# Nanobody mutations against an archaeal PadR domain

The target is the transcription regulator PadR N-terminal domain-containing protein from a Candidatus Bathyarchaeota archaeon.

Target sequence: MPKPKGTCGATKMKIMAVIYTHQQLGKKCYGYNIWLCLKNNFYVYMNDSDIRNVYHHLNDLRNLGYIKKCPEMSDEVKQCYKITEEGTSLKPRYDPFLAILERCALD

Starting nanobody, numbered sequentially along its chain: QVQLVESGGGLVQSGDSLRLSCTASGRTFGLFLMGWYRQAPGKRRELVADINDGGKPKYADSVKGRFTISRDNTKDTVYLQMNSLKPEDTAVYYCNAFLLDPFGEYWGKGTQVTVSS

All structures and effects described here are computed predictions, not measurements.

## G104E

Is G104E an upgrade over the starting design for predicted binding?

Result: Yes, it's an upgrade. Gly104, in the nanobody's CDR3 loop, only grazes the target's helical Tyr55. Glutamate lies against that ring and hydrogen bonds to both Tyr55 and the target's Gln79. The gain probably comes from placing a side chain, with a carboxylate that accepts hydrogen bonds, where glycine has none. This design becomes the running best.

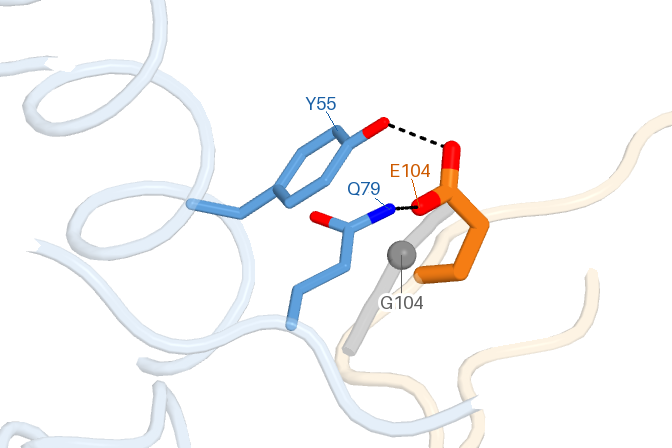
G104E beside the target's Tyr55 and Gln79, with the old residue gray, the new one orange and target residues blue. Throughout, dashed lines are the polar contacts of just the one model drawn; the description keeps to bonds found in a majority of the models.

## D101Y+F103Q

What is the net effect on predicted binding when the running best acquires D101Y+F103Q?

Result: A large net loss, and the design cannot be placed reliably on the target. In CDR3, Asp101 rests against the target's Lys78, while Phe103 fills a largely hydrophobic pocket formed by the target's Gly31, Tyr32, Trp35, Ile51, Val54, Tyr55 and Leu58. Polar glutamine seems ill suited to that pocket, and tyrosine removes a negative charge beside a lysine. Either could contribute.

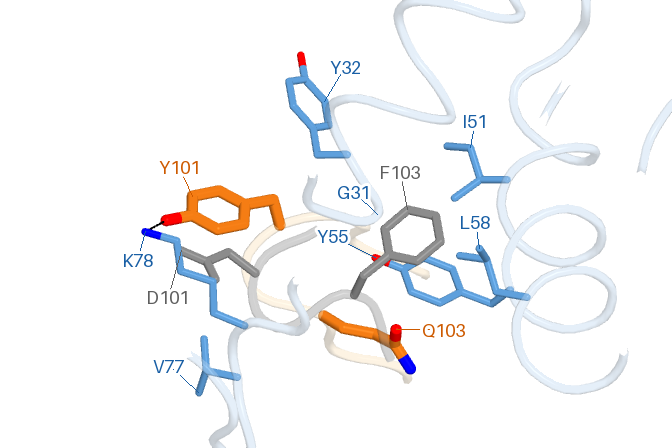
D101Y+F103Q with the target's Gly31, Tyr32, Ile51, Tyr55, Leu58, Val77 and Lys78.

## F32H+K58W

How does F32H+K58W change predicted binding to the target?

Result: It erodes binding severely, leaving no dependable model of the complex. Phe32 in CDR1 leans on the target's Asp48 and Ile51, and Lys58 in CDR2 just brushes the target's Asn47 and Ser49. Histidine makes the first site more polar, while tryptophan brings bulk to a polar edge. This design alone cannot separate their effects.

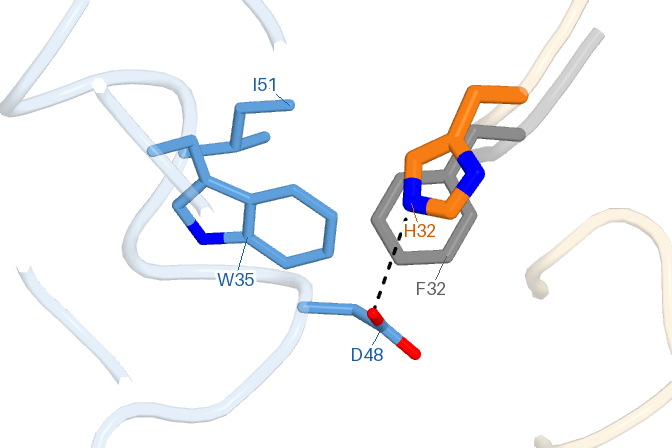
F32H with the target's Trp35, Asp48 and Ile51.

## L100Y

Is L100Y an upgrade over the running best for predicted binding?

Result: No, it's a steep downgrade, with no trustworthy binding position. Leu100 in CDR3 makes only slight contact with the target's Tyr32 and Ile51, so lost contacts hardly explain the drop. Tyrosine's longer, rigid, hydroxyl-tipped side chain may not fit between the loop and the target.

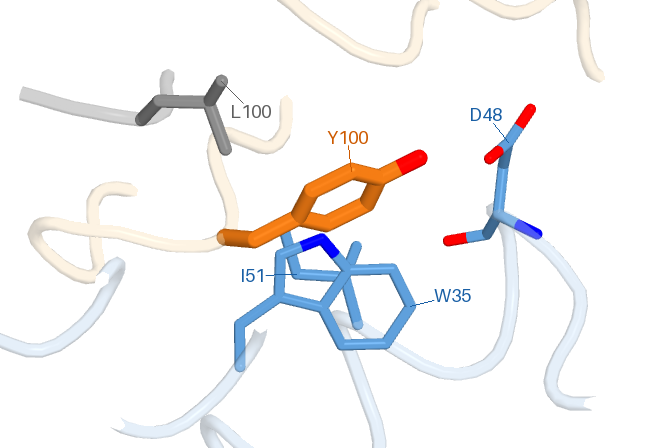
L100Y laid onto the earlier design's pose, with the target's Trp35, Asp48 and Ile51.

## F98V+E105W

What is the net effect on predicted binding of moving to the F98V+E105W variant?

Result: A large net loss, and the complex is too uncertain to interpret. In the running best, CDR3's Phe98 covers the target's Ile51, Arg52 and Tyr55, while Glu105 forms a salt bridge with Arg52 and lies against Tyr55. Valine offers much less surface than phenylalanine, and tryptophan cannot supply the negative charge. Both changes plausibly weaken the hold on the same target helix.

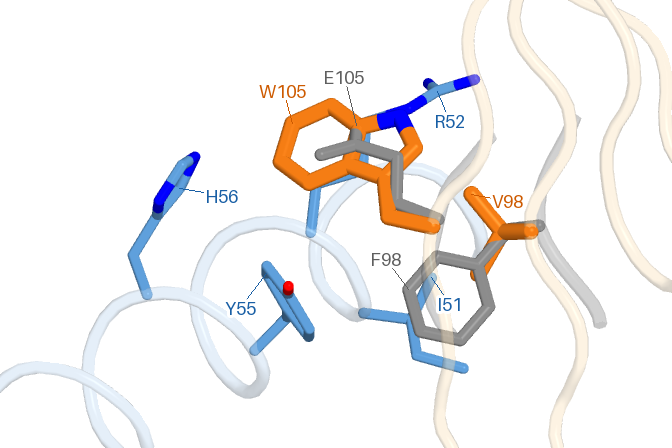
F98V+E105W with the target's Ile51, Arg52, Tyr55 and His56.

## K58S+P102Y

How does K58S+P102Y change predicted binding to the target?

Result: It boosts binding. In CDR2, Lys58 skims the target's Asn47 and Ser49, and serine keeps only the faint Ser49 contact. In CDR3, Pro102 scarcely reaches Val77 in a target loop, whereas tyrosine settles against it. The neighboring Asp101 also gains contact with Val77 and a backbone-to-backbone hydrogen bond with the target's Gln79. In exchange, the nanobody's Phe98 loses its contact with Arg52, and Glu104 its bond to Gln79.

Replacing proline may free CDR3 to meet the target loop, but neither mutation can be credited alone. Both carry forward into the new running best.

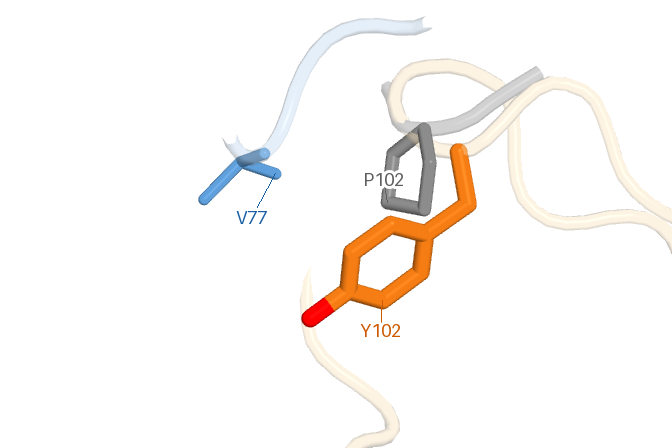
P102Y beside the target's Val77.

## L100I

Is L100I an upgrade over the running best for predicted binding?

Result: No, it's a sideways move. Leu100 in CDR3 now rests on the target's Tyr32. Isoleucine keeps that contact and adds the target's Ile51, without a clear benefit. Together with L100Y, this suggests that the site accepts aliphatic side chains of about leucine's size. Leucine stays.

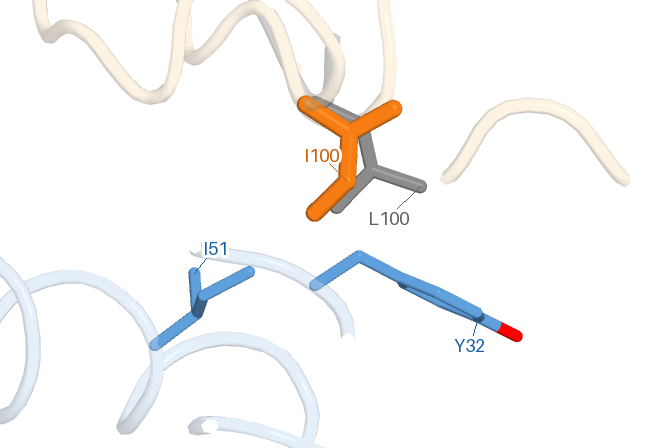
L100I with the target's Tyr32 and Ile51.

## F32H

What is the net effect on predicted binding when F32H is made alone?

Result: A net loss. Phe32 in CDR1 sits firmly against the target's Asp48 and Ile51, but histidine only grazes these and Trp35. Its smaller, more polar ring probably covers the hydrophobic patch less well. The drop is milder than with F32H+K58W, hinting that tryptophan added harm there, although the two designs have different parents.

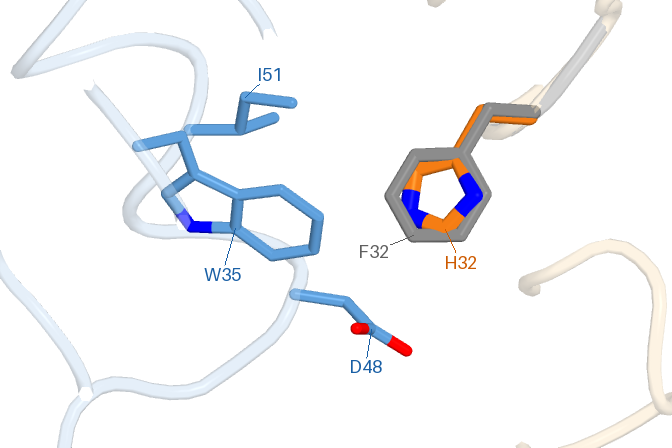
F32H with the target's Trp35, Asp48 and Ile51.

## N52H

How does N52H change predicted binding to the target?

Result: It erodes binding. Asn52 in CDR2 hydrogen bonds to the target's Asp48, and histidine touches that residue without making the bond. The nanobody's Leu33 also loses contact with Asp48, while its Asp50 gains packing against the target's Arg52. Histidine can donate hydrogen bonds, but its ring apparently lacks the geometry that the small amide provides here.

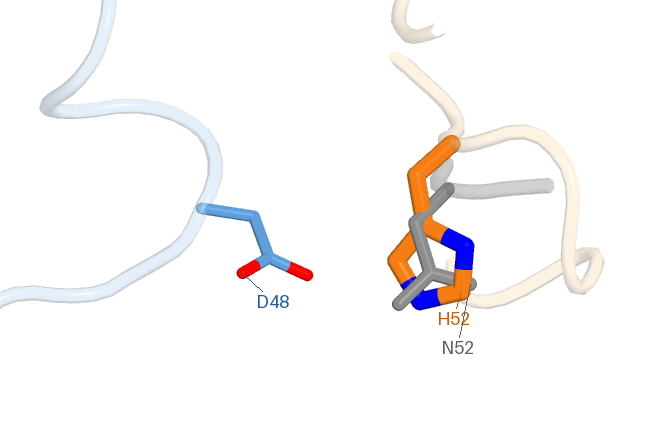
N52H beside the target's Asp48.

## F98M

Is F98M an upgrade over the running best for predicted binding?

Result: No, it's a major downgrade, and no convincing complex emerges. Phe98 in CDR3 lies against the target's Ile51 and Tyr55. Methionine is also hydrophobic, but it is flexible and has no flat face. This lone mutation suggests that the site depends on the ring's shape as well as its nonpolar character.

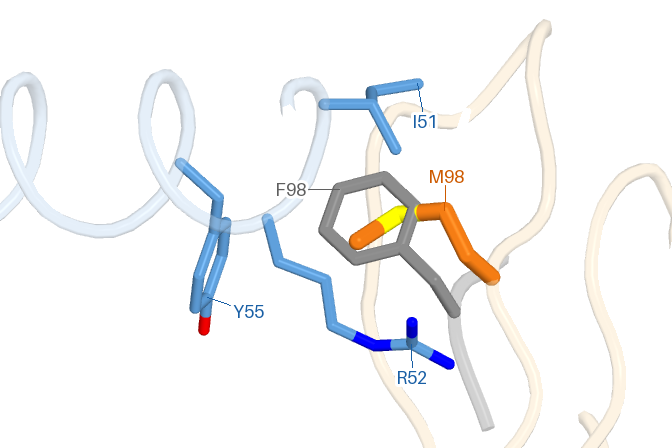
F98M with the target's Ile51, Arg52 and Tyr55.

## D50S+E105P

What is the net effect on predicted binding when the running best takes on D50S+E105P?

Result: A large net loss. The nanobody's Asp50 in CDR2 and Glu105 in CDR3 each form a salt bridge with the target's Arg52. Asp50 also hydrogen bonds to the target's Ser49, and Glu105 to its His56. Serine makes no lasting contact, and proline keeps only Glu105's contact with Tyr55.

The changes spread: the nanobody's Tyr37 and Asn96 lose hydrogen bonds to Arg52, and Glu104 loses its bond to Tyr55. A new contact between the nanobody's Trp107 and Arg52 does not compensate. The likely cause is the collapse of the polar network around this arginine, though each mutation's share is unknown.

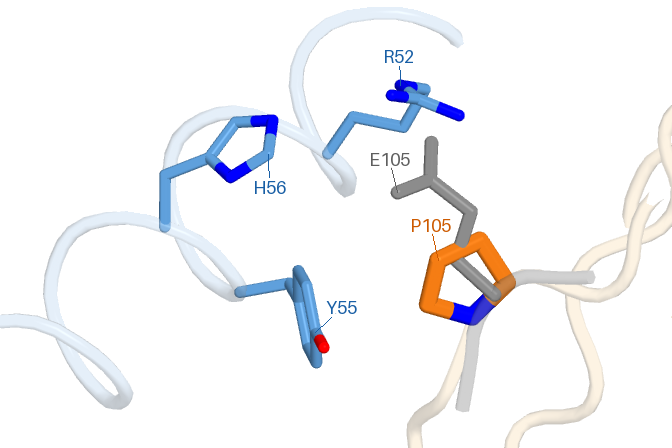
E105P with the target's Arg52, Tyr55 and His56.

## D50W+F98W

How does D50W+F98W change predicted binding to the target?

Result: It erodes binding sharply, and the nanobody's placement becomes unreliable. Tryptophan at CDR2 position 50 removes the carboxylate that engages the target's Ser49 and Arg52. At CDR3 position 98, it enlarges the ring that meets the target's Ile51 and Tyr55. Lost charge and crowding are both plausible causes.

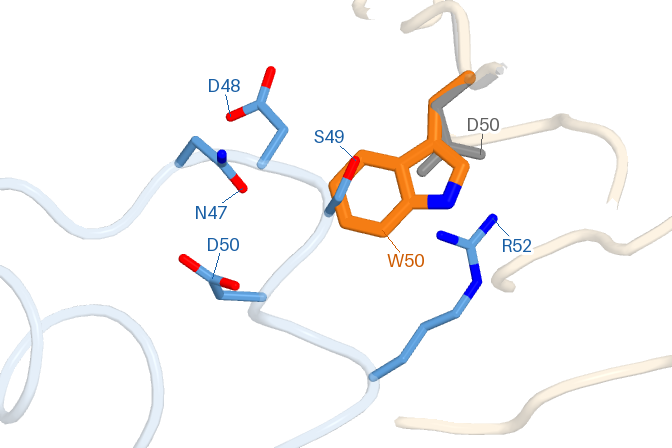
D50W laid onto the earlier design's pose, with the target's Asn47, Asp48, Ser49, Asp50 and Arg52.

## F103L

Is F103L an upgrade over the running best for predicted binding?

Result: No, it's a severe downgrade, with no credible bound arrangement. Phe103 in CDR3 reaches from the target's Gly31, Tyr32 and Trp35 across to Ile51, Val54, Tyr55 and Leu58. Leucine remains hydrophobic but is shorter and not flat, so it probably cannot fill this pocket or meet its aromatic walls as well.

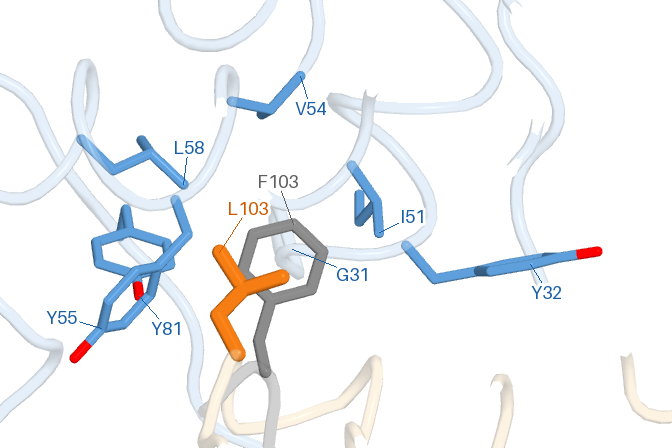
F103L with the target's Gly31, Tyr32, Ile51, Val54, Tyr55, Leu58 and Tyr81.

## F103I+E105D

What is the net effect on predicted binding of switching to the F103I+E105D variant?

Result: A large net loss, leaving the binding mode unresolved. In CDR3, isoleucine replaces the pocket-filling ring of Phe103 with a smaller, branched group. Aspartate keeps Glu105's charge but has less reach toward the target's Arg52, Tyr55 and His56. Given F103L, losing the ring could be enough, so this says little about aspartate itself.

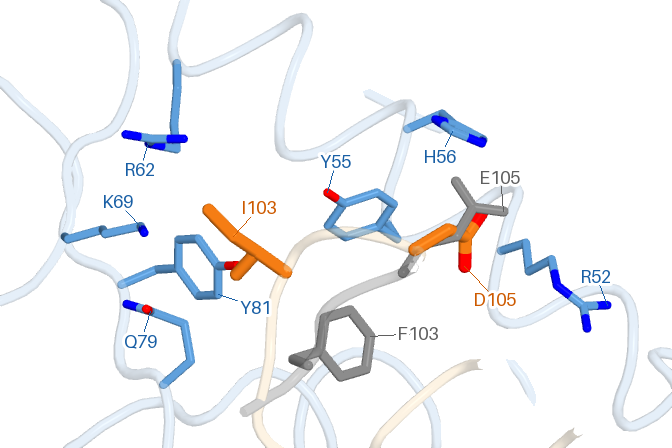
F103I+E105D laid onto the earlier design's pose, with the target's Arg52, Tyr55, His56, Arg62, Lys69, Gln79 and Tyr81.

## F98Y+E105I

How does F98Y+E105I change predicted binding to the target?

Result: It erodes binding heavily, and the modelled complex cannot be trusted. Tyrosine adds a hydroxyl to the CDR3 ring that meets the target's Ile51 and Tyr55. Isoleucine can make neither Glu105's salt bridge to the target's Arg52 nor its hydrogen bond to His56. That loss is a plausible cause, so whether position 98 tolerates tyrosine remains open.

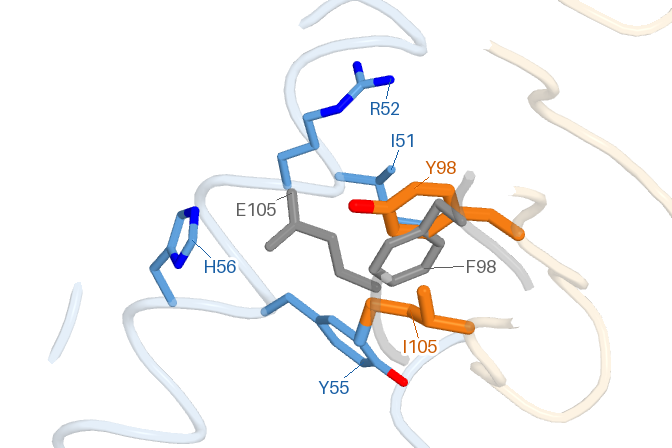
F98Y+E105I with the target's Ile51, Arg52, Tyr55 and His56.

## Y102I

Is Y102I an upgrade over the running best for predicted binding?

Result: Yes, it's an upgrade. Tyr102 in CDR3 rests against the target's Val77, whereas isoleucine only lightly meets Val77 and Gln79. The nanobody's Asp101 loses its Val77 contact too. These thinner contacts do not explain the gain, although a beta-branched residue might favor a suitable loop shape. Isoleucine carries forward in the new running best.

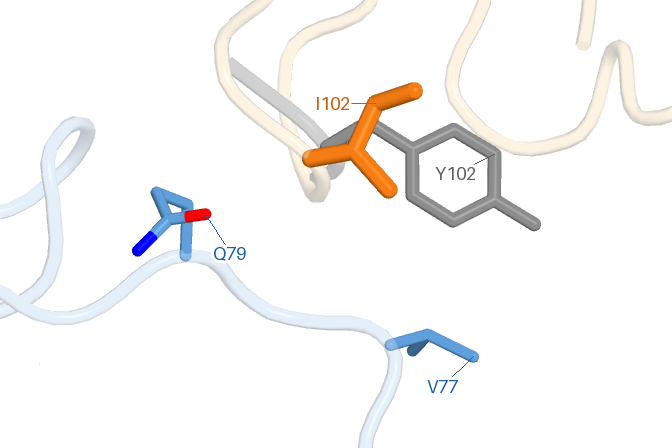
Y102I with the target's Val77 and Gln79.

## F103Y

What is the net effect on predicted binding when the running best is altered by F103Y?

Result: A large net loss, with no well-defined position on the target. Phe103 in CDR3 is enclosed by the target's Gly31, Tyr32, Ile51, Val54, Tyr55 and Leu58. Tyrosine keeps the ring and adds only a hydroxyl, which may clash or be buried without a partner. Since leucine also fares badly, the pocket appears selective for both shape and polarity.

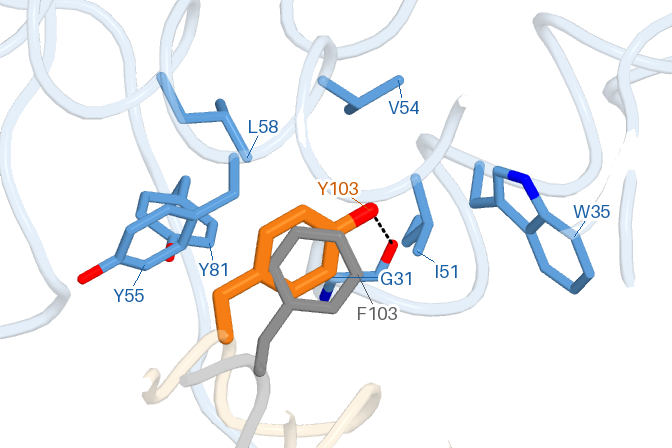
F103Y with the target's Gly31, Trp35, Ile51, Val54, Tyr55, Leu58 and Tyr81.

## F29S

How does F29S change predicted binding to the target?

Result: It leaves binding about as is. Neither phenylalanine nor serine at this CDR1 position makes sustained contact with the target, which probably explains why such a large chemical change matters so little. Phe29 stays.

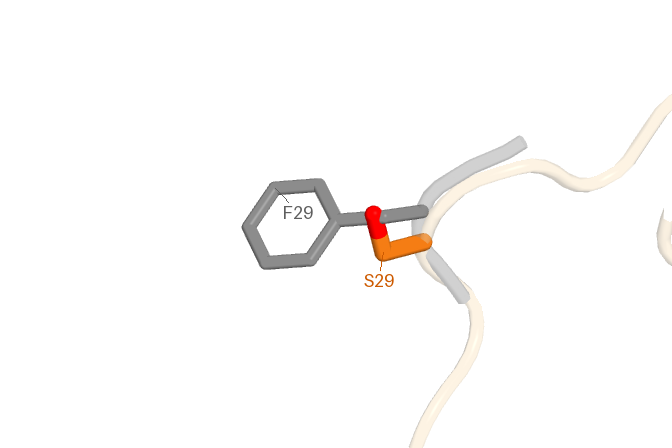
F29S, with no target residue close enough to be drawn.

## The best design

The best design carries K58S+P102I+G104E. It is predicted to bind far better than the starting nanobody, and its interface is modelled with confidence.

Final sequence: QVQLVESGGGLVQSGDSLRLSCTASGRTFGLFLMGWYRQAPGKRRELVADINDGGKPSYADSVKGRFTISRDNTKDTVYLQMNSLKPEDTAVYYCNAFLLDIFEEYWGKGTQVTVSS

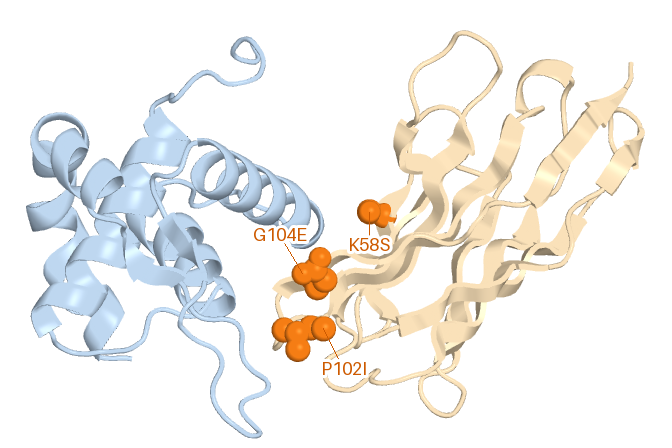
The whole final complex, with the target pale blue, the nanobody pale orange and the side chains that differ from the start as orange spheres.

## What this target wants

The predictions favor phenylalanine at nanobody position 103, in the pocket beside the target's Tyr32, Ile51 and Tyr55, where even leucine or tyrosine is very costly. They also favor phenylalanine over methionine at 98 and over histidine at 32, both next to the target's Ile51. Position 100 takes leucine or isoleucine, while tyrosine is best avoided.

On the polar side, they favor keeping Asp50 and Glu105 paired with the target's Arg52, supported by Tyr37 and Asn96. Every design that changes either acid fares far worse, though neither is changed alone. The nanobody's Asn52 suits the target's Asp48 better than histidine does, and Glu104 adds useful packing and a hydrogen bond at the target's Tyr55.

There is more freedom at the edges. Isoleucine is preferred to tyrosine at 102, serine at 58 is compatible with the best design, and position 29 tolerates serine. Overall, the predictions favor refining these margins while avoiding changes to the central rings or the acids around Arg52.